Scientist: The target is a cupin domain-containing protein from a Chloroflexota bacterium, and the chain here may be just one domain of it. Cupins are a large family built around a small beta-barrel. The binder is a nanobody of 118 residues, and both chains are numbered sequentially.
Target sequence: MTGSNERLETSAWINPRQIAAAANVNGAVWSLTSSDLNMNVVVISADTPIQRHLNREVDVVVIAVAGEGIVLVDEDEYRLNPQEVLVIPVGAWRSVRPAGTSFSYMTIHRRRAGLWPTRKQ
Starting nanobody: QVQLQESGGGLVQPGGSLRLSCAASGSTFRISIVGWYRQVPGKERELVATINAGGITDFADSARGRFTISRGNAKNTVYLQMNNLKPEDTAVYYCWSVETPDSDDGTWGQGTQVTVSS

Backbone model:
């Protein structure tokens, strides 16, 4: 099993569109974590958009998988269709919603020092 | 916004088991990544286990094979089942949640004490 500080031991071979199409819930429906990478397949619907949030640790690659998404990055709006890529820089505020009924996408970024949670003071 | 409350901690002998619960309120909990961290006094919090919306789990090496994590039927509660407990598992256990994996900002519960001692 991966998702700790260890290197990947085997290749991961996925079809993100098939994963997203098979999902019966919204949110991060597939994940991979290794010493180098965090990757996720995320499915959202019009009633479950991703609220405005921040990442102060890493740049994030967003790859549109299915449907059309609207990604806000600070003051800028990006409409993403499948196969399009948006790189969101560290420190930018972002939010994601479908343009239609649903949107699925991948996020990819390097392993964060604060892995998953950042403690709030 | 999500608010988190842990329960289920206590005193247990080595080799025993405990089940921790994290109860949440908030519309995003069902789509969130939820996890458990623990903290020994004088040390930093360390990851124990996570579960995402799709049910995919991840574990720290110290927990792998002994602990399991699951979502409750109503999906507003997450459980950490801890088996074969050892004195080094003694810590305050915190529930944590973040809406999306690319967020660096999540919500912490207040913690529940687990003490493994004879």
Which part of the target does it sit on?

Colleague: A mixed surface of strands and loops. CDR2 lies along target residues Asn26 to Ser31. CDR3 reaches the loop from Ile50 to Glu57 and the strand residues Asn40, Val60 and Arg94. Framework residues and the start of CDR3 meet a greasy stretch, Leu115 to Pro117. The site therefore offers exposed backbone, oily patches and charged arginines. Bear in mind that the structures, and every verdict on binding drawn from them, are computed; nobody has tested them at the bench.

Scientist: Suppose the incumbent acquires Trp96 to Thr in CDR3. Which way would binding move?

Colleague: Probably nowhere; the prediction is flat, and the incumbent stays. Trp96 packs against the target's Pro117, while Thr96 rests on Trp116 instead. Around it, binder Tyr37 shifts from Pro117 to Trp116, Val98 picks up Pro117 and Trp108 touches Thr118. Those neighbors plausibly make up for the missing ring.

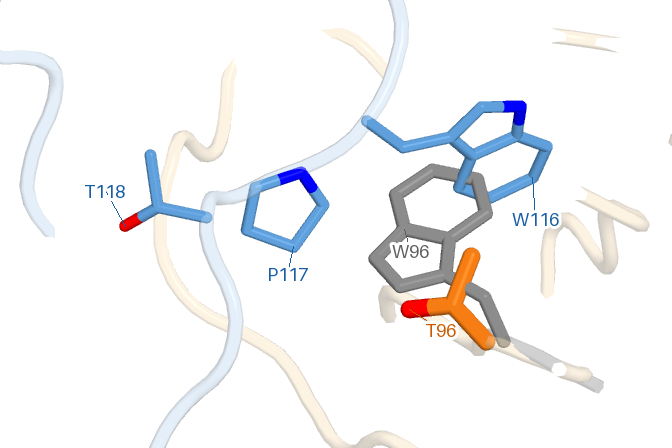
Close-up of Trp96 to Thr, with the old side chain in gray, the new one in orange and the target's Trp116, Pro117 and Thr118 in blue. Only one of the repeated predictions is pictured each time, with dashes for its possible hydrogen bonds; the description keeps to bonds found in a majority of the models.

Scientist: Does the double swap Asn52 to Lys with Asp102 to Pro compromise recognition of the target?

Colleague: Yes, severely, by the prediction; the incumbent is kept. Asn52, in CDR2, hydrogen-bonds to the target's Ala28 backbone and to Ser31. Asp102, in CDR3, forms a salt bridge with target Arg94, bonds to His53 and makes a backbone hydrogen bond to Asn55. The mutant has no reliable modeled pose, so its new contacts can't be read. Losing the negative charge facing Arg94 is a likely factor, but the two swaps can't be separated here.

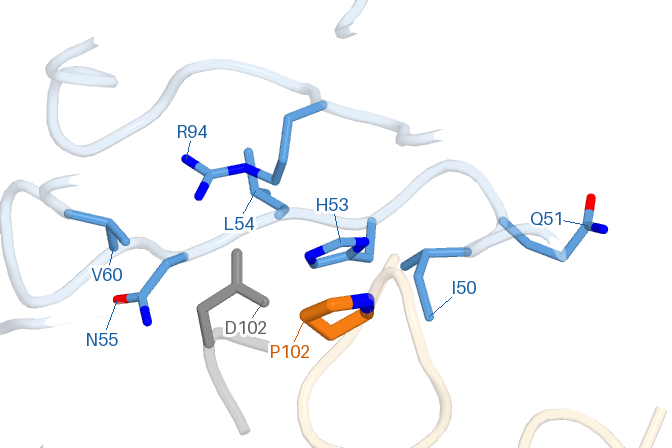
Close-up of Asp102 to Pro, the mutant laid onto the earlier design's pose, near target residues His53, Asn55, Val60 and Arg94.

Scientist: What affinity change is expected for Thr100 to Val, also in CDR3?

Colleague: A decrease, so the incumbent stands. Thr100 packs on the target's Ile50 and His53, and Val100 does the same. Elsewhere, binder Ser32 gains Ala28 while Leu47 loses Trp116. Such small changes don't really explain the predicted loss.

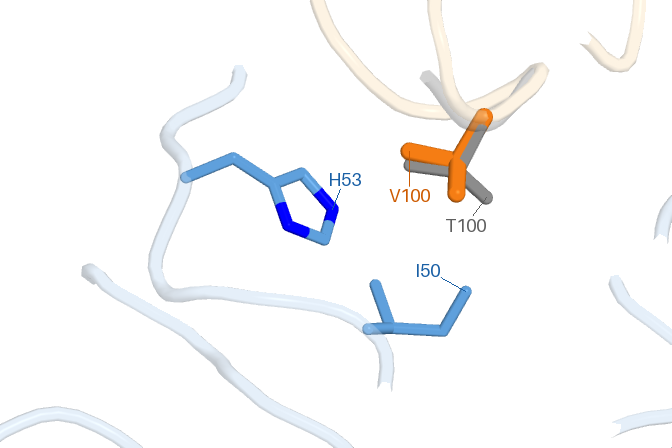
Close-up of Thr100 to Val beside the target's Ile50 and His53.

Scientist: Does Ile31 to Met, in CDR1, make this a better or a worse binder?

Colleague: A better one, as predicted, and the Met31 mutant becomes the incumbent. The contacts don't say why: Ile31 packs on the target's Asn26, whereas Met31 shows no steady contact in this model.

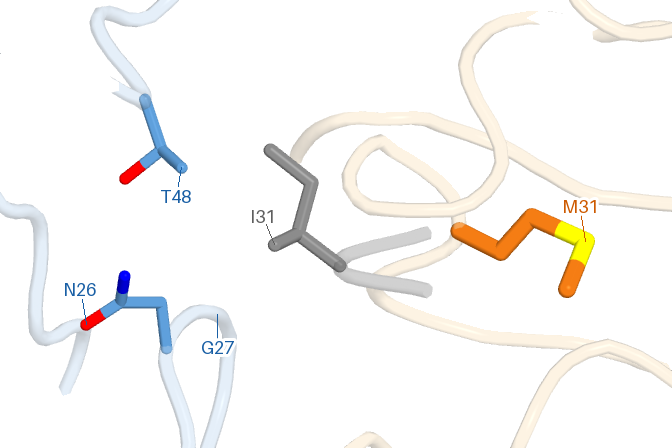
Close-up of Ile31 to Met near the target's Asn26, Gly27 and Thr48.

Scientist: Would Ile33 to Trp plus Ile56 to Val tighten or loosen the grip?

Colleague: Loosen it badly, according to the model; the incumbent is unchanged. Ile33, in CDR1, only grazes target Leu115, and Trp33 finds no steady partner. In CDR2, Ile56 packs on Trp30, but Val56 ends up against Asn5. The whole pose shifts: Asn52 loses Ala28 and Ala53 loses Gly27. Trp33's bulk may be forcing that move, though Val56 came along with it.

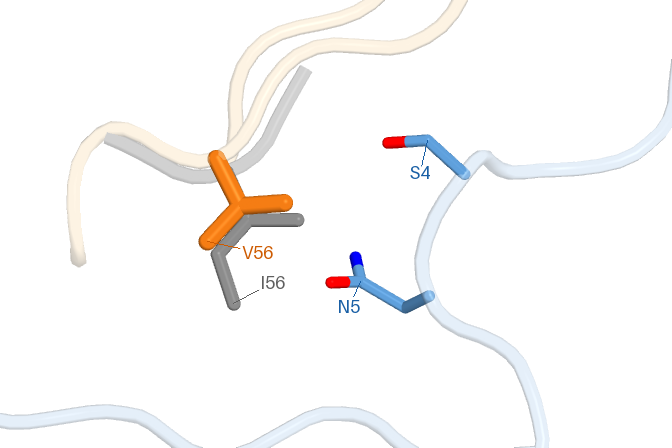
Close-up of Ile56 to Val, the old binder laid onto the new pose, near the target's Ser4 and Asn5.

Scientist: If the incumbent takes on Asn52 to Thr and Glu99 to Leu, which direction does binding go?

Colleague: Downward, most likely, and the pair is dropped. Thr52 keeps the hydrogen bond to the target's Ala28 backbone but gives up the one to Ser31. In CDR3, Glu99 bonds to the backbone of Gln51, while Leu99 merely brushes Ile50 and Gln51. Two lost hydrogen bonds would fit the predicted drop, but the shares are unknown.

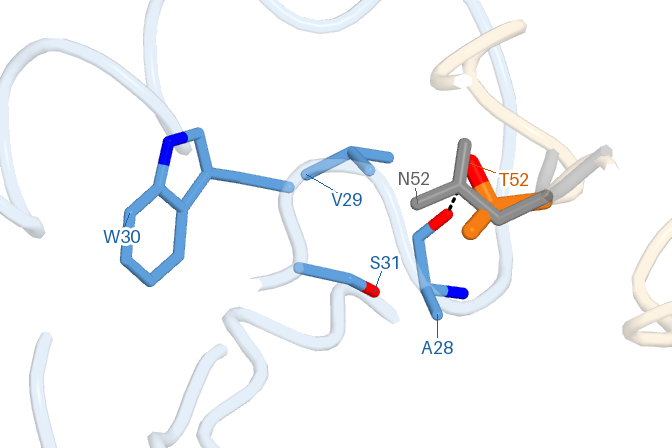
Close-up of Asn52 to Thr by the target's Ala28, Val29, Trp30 and Ser31.

Scientist: Is recognition compromised by Thr100 to Ile?

Colleague: Yes, heavily, in the prediction; the incumbent remains. Thr100's packing on the target's Ile50 and His53 has no dependable replacement, because the mutant yields no trustworthy pose. Isoleucine is larger than threonine, so crowding is possible. Yet valine, close to threonine in size, is also predicted to be worse, so size can't be the whole story.

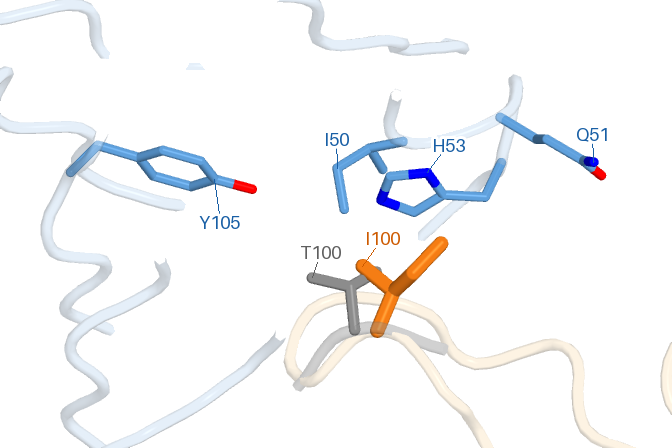
Close-up of Thr100 to Ile near the target's Ile50, Gln51, His53 and Tyr105.

Scientist: And the expected affinity change for Pro101 to Phe?

Colleague: A large decrease, leaving the incumbent in place. Pro101 nestles against the target's Ala28, Asn40 and Val42, and its backbone hydrogen-bonds to Arg112. With Phe101, no pose can be relied on. The much bigger aromatic ring probably doesn't fit where a compact proline sits.

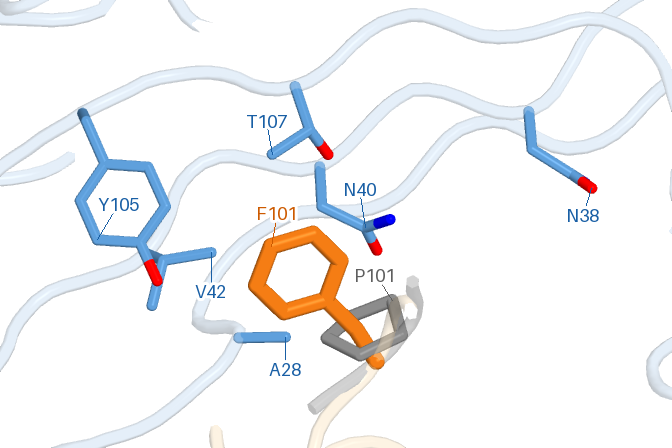
Close-up of Pro101 to Phe near the target's Ala28, Asn40, Val42 and Thr107.

Scientist: Is the mutant with Ser32 to Asn and Asp102 to Phe a better binder or a worse one?

Colleague: Much worse, the model predicts, and it isn't carried forward. Ser32, in CDR1, has no steady target contact to lose. Asp102 has its salt bridge to Arg94 and its bonds to His53 and Asn55. Phenylalanine carries no charge to answer that arginine, a plausible reason for the collapse. The pose is unreliable, and the swaps weren't split.

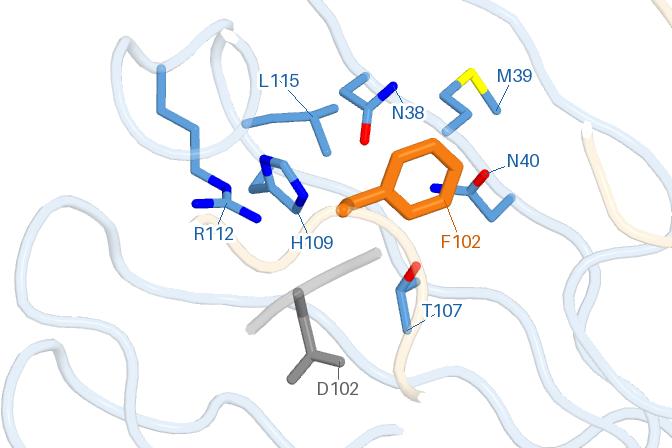
Close-up of Asp102 to Phe, the mutant laid onto the earlier design's pose, near the target's Asn40, Thr107, His109 and Arg112.

Scientist: Three swaps now: Phe29 to Met, Asp102 to Ile and Ser103 to Tyr. Tighter or looser?

Colleague: Far looser, by prediction; the incumbent holds. Phe29, in CDR1, doesn't steadily touch the target. Ser103 packs on His53 and makes a backbone hydrogen bond to Arg112. Asp102 is again the residue paired with Arg94, and isoleucine is uncharged. That probably matters, but with no confident model of the triple mutant, the blame stays shared.

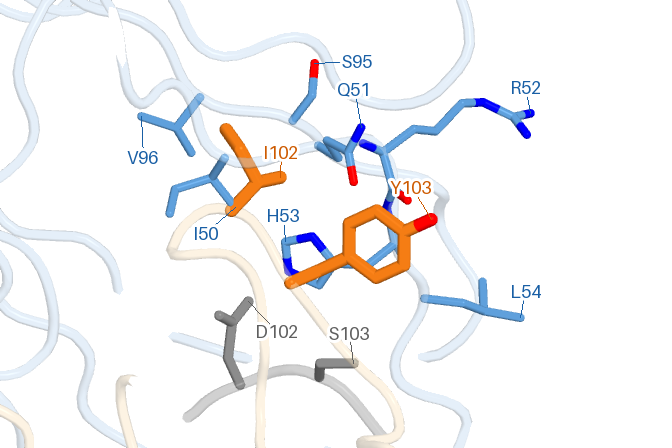
Close-up of Asp102 to Ile and Ser103 to Tyr, the mutant laid onto the earlier design's pose, near the target's Ile50, His53 and Leu54.

Scientist: In CDR2, say the incumbent gets Ala53 to Leu and Gly54 to Pro. Where does binding head?

Colleague: Down, most likely, so neither swap is kept. Ala53 and Gly54 each share a backbone-to-backbone hydrogen bond with the target's Ala28. Leu53 packs on Gly27 and Ala28, and Pro54 on Val29 and Trp30, but both backbone bonds vanish. The pose shifts too: Asn52 lets go of Ala28, Asp102 stops packing on His53, and Asp58 gains a bond to the Ser4 backbone. The extra oily contact apparently doesn't repay the lost hydrogen bonds.

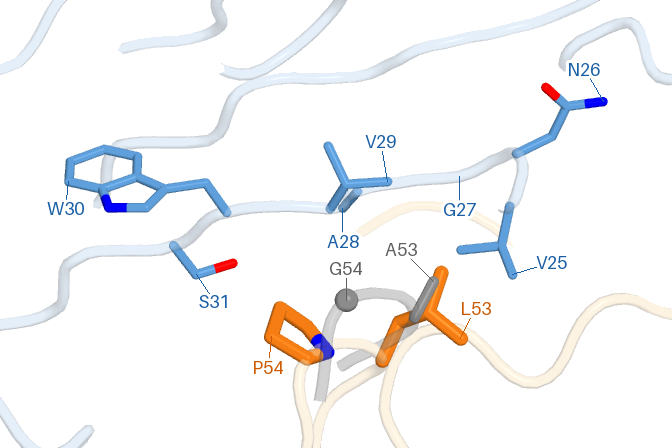
Close-up of Ala53 to Leu and Gly54 to Pro along the target's Gly27, Ala28, Val29 and Trp30.

Scientist: Does Thr100 to Glu harm recognition?

Colleague: Yes, and the predicted harm is large; the incumbent stays. Glu100 still packs on the target's Ile50 and His53, but the pose shifts and binder Asp104 no longer packs on Arg56. A charged side chain is probably a poor companion for oily Ile50.

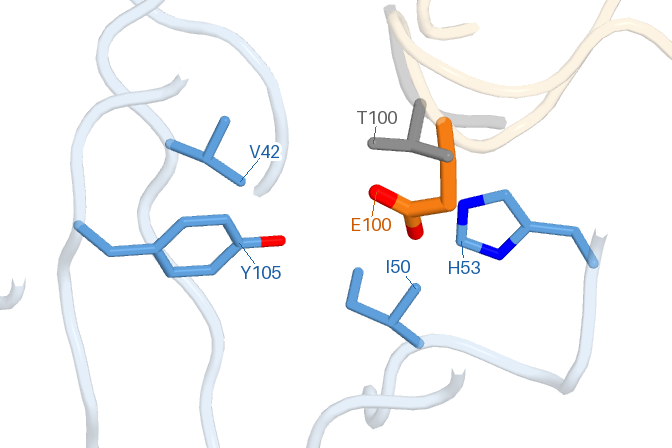
Close-up of Thr100 to Glu near the target's Val42, Ile50, His53 and Tyr105.

Scientist: What affinity change would Asp102 to Pro bring as a single swap?

Colleague: A large decrease is predicted, and the incumbent is retained. Asp102's salt bridge to target Arg94 can't be made by proline, and no solid pose emerges. This swap by itself is enough to undo the modeled binding, so the earlier pairing with Lys52 says little about Lys52.

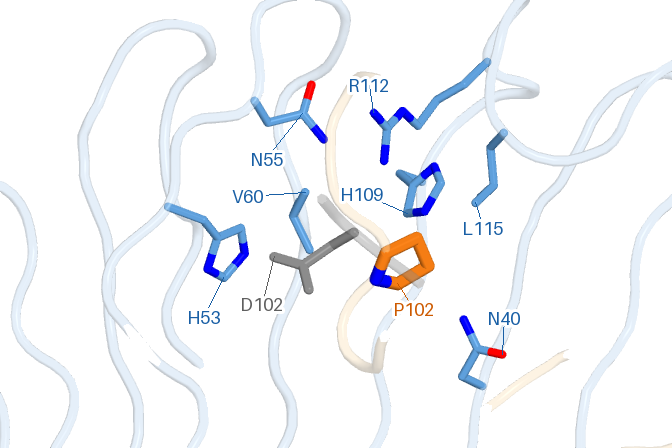
Close-up of Asp102 to Pro near the target's His53, Asn55, Val60 and His109.

Scientist: Better or worse: Ile56 to Asp, Asp58 to Tyr and Glu99 to Leu together?

Colleague: Better, the model says, and this triple mutant is the new incumbent. Ile56 packs on the target's Trp30; Asp56 instead hydrogen-bonds to the Ser31 backbone. Asp58 hardly reaches Ser4, whereas Tyr58 packs on Gly3, Ser4 and Thr33 and bonds to Glu6. Leu99 trades the bond to Gln51's backbone for packing on Ile50. Met31 also settles on Asn26. Tyrosine's size and polarity probably suit this edge, but the gain belongs to all three swaps.

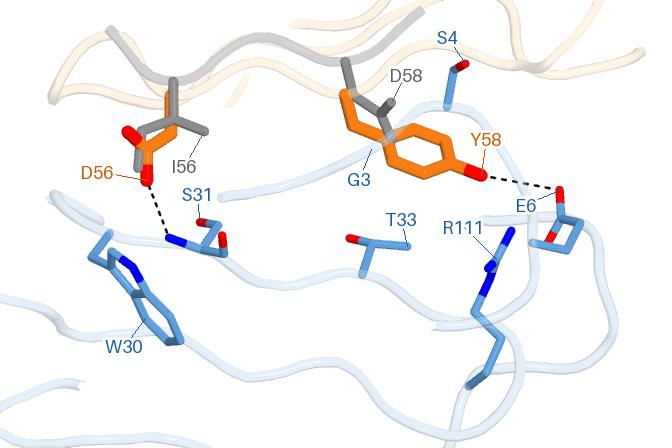
Close-up of Ile56 to Asp and Asp58 to Tyr near the target's Ser4, Glu6, Trp30, Ser31 and Thr33.

Scientist: Would Trp96 to Ser with Asp104 to Gln tighten or loosen the hold?

Colleague: Loosen it, in all likelihood, so the incumbent is untouched. Ser96 scarcely meets the target's Pro117, where Trp96 packs. Asp104 has a salt bridge with Arg56 and a backbone-to-backbone bond with Leu54. Gln104 loses both, though it still bonds to Arg56's backbone and adds a bond to Glu57. The missing charge opposite Arg56 is a reasonable suspect, not a proven one, since Ser96 changed as well.

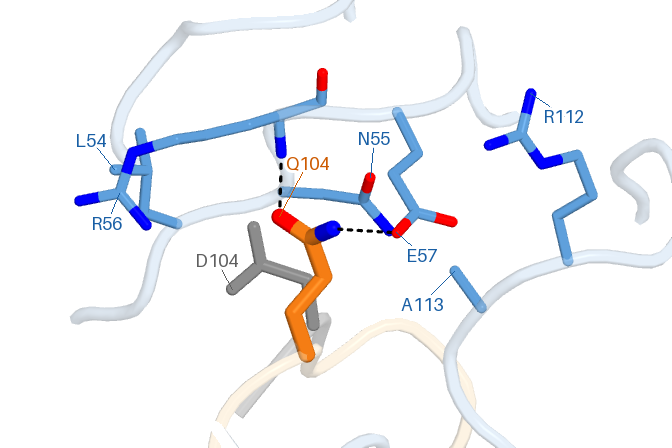
Close-up of Asp104 to Gln near the target's Leu54, Asn55, Arg56 and Glu57.

Scientist: Picture the incumbent with Trp96 to Met and Thr100 to Pro. Which way does binding move?

Colleague: Upward, most likely, and this mutant takes over as the incumbent. Trp96 packs on the target's Pro117; Met96 packs on Leu115, and Tyr37 joins it there. Pro100 keeps Thr100's packing on Ile50 and His53. Asp102 gives up its contacts with His53 but holds its salt bridge to Arg94. Oily Met96 meeting oily Leu115 may help, though the two swaps aren't separated.

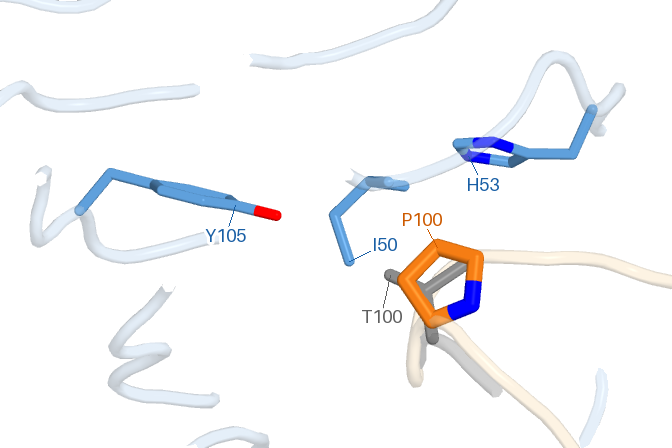
Close-up of Thr100 to Pro beside the target's Ile50, His53 and Tyr105.

Scientist: Does recognition suffer with Asp56 to Leu, Tyr58 to Asn and Asp102 to Gly?

Colleague: Yes, drastically, by the prediction, and the incumbent is kept. At stake are Asp56's bond to the target's Ser31 backbone, Tyr58's bond to Glu6 and packing on Thr33, and Asp102's salt bridge to Arg94. No dependable pose shows what replaces them. Glycine has no side chain to face that arginine, which likely contributes, but three swaps share the result.

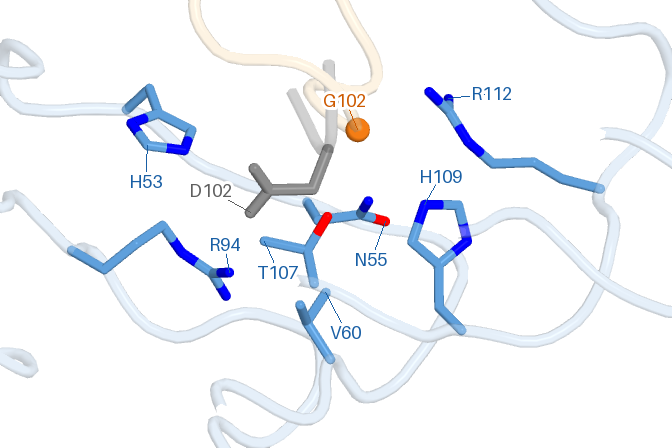
Close-up of Asp102 to Gly near the target's Asn55, Val60, Arg94 and Thr107.

Scientist: What affinity change is expected for Asn52 to Val with Asp56 to Arg?

Colleague: A decrease, and the incumbent stands. Val52 packs on the target's Val29 and Trp30, and Arg56 also lies on Trp30. Gone are Asn52's bonds to Ser31 and the Ala28 backbone, and Asp56's bond to the Ser31 backbone. Met31 gains a backbone bond with Ala28 as Gly54 loses its own, and Asp102 regains His53. The added packing seemingly doesn't cover the lost polar contacts.

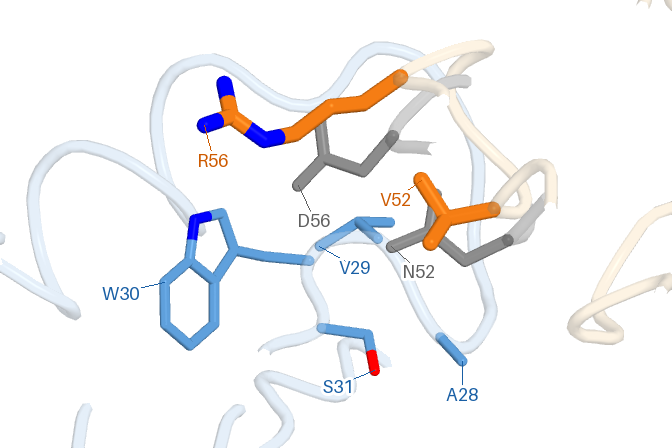
Close-up of Asn52 to Val and Asp56 to Arg along the target's Ala28, Val29, Trp30 and Ser31.

Scientist: Do Gly54 to Glu and Asp102 to Tyr make a better or a worse binder?

Colleague: A far worse one, as modeled, so the incumbent remains. Glu54 bonds to the target's Asn24 and packs on Val29, but loses Gly54's backbone bond with Ala28. Tyr102 packs on His53 and loses the salt bridge to Arg94. The pose shifts, pulling Pro100 off Ile50 and His53, and Pro101 off Ala28. The absent charge at 102 is again a likely contributor, with Glu54 not excluded.

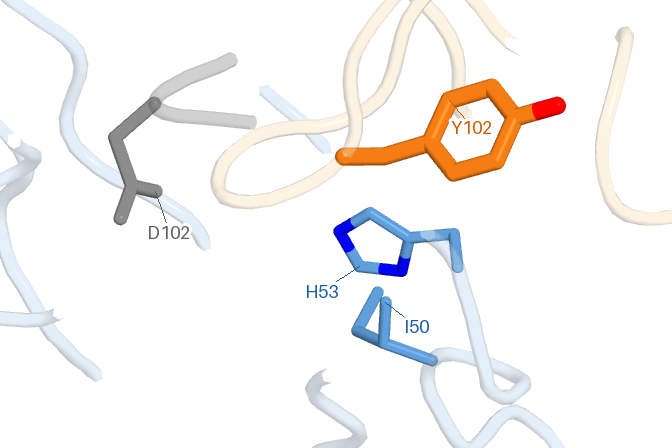
Close-up of Asp102 to Tyr, the old binder laid onto the new pose, near the target's Ile50 and His53.

Scientist: So which design finishes on top, and how does it differ from the start?

Colleague: The mutant that brought in Met96 and Pro100. It also carries Met31, Asp56, Tyr58 and Leu99, and it is predicted to bind far better than the starting nanobody.
Final design: QVQLQESGGGLVQPGGSLRLSCAASGSTFRMSIVGWYRQVPGKERELVATINAGGDTYFADSARGRFTISRGNAKNTVYLQMNNLKPEDTAVYYCMSVLPPDSDDGTWGQGTQVTVSS

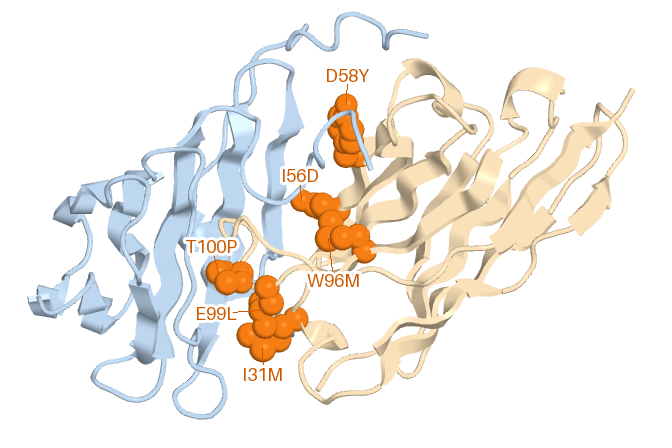
The whole final complex, with the target in pale blue, the binder in pale orange and the side chains that differ from the start as orange spheres.

Scientist: What, then, does this target want from a binder?

Colleague: Above all, the predictions favor an acid at 102, facing target Arg94. Every mutant that replaces Asp102 fares far worse, and proline does so unaided. Asp104 plays a similar part with Arg56, though its one replacement came with another swap.

Next to them, position 101 favors compact proline over phenylalanine. Position 100 is touchy: valine, isoleucine and glutamate each lose alone, while proline appears in a winning pair.

In CDR2, the predictions favor Asn52 for its hydrogen bonds, and small residues at 53 and 54 that let the backbone pair with Ala28. Asp56 and Tyr58 suit the Ser31 and Glu6 edge, but they arrived together with Leu99. Leu99 itself sits in one losing mutant and one winning one, so it stays unsettled.

Position 96 is more forgiving: threonine is neutral, and methionine, facing Leu115, belongs to a winning pair. Met31 helps alone, for reasons the contacts don't reveal.

What to avoid is uncharged residues at 102, bulk at 101, and oily packing in CDR2 bought with hydrogen bonds. Trp33 is also suspect, though it was never tried by itself.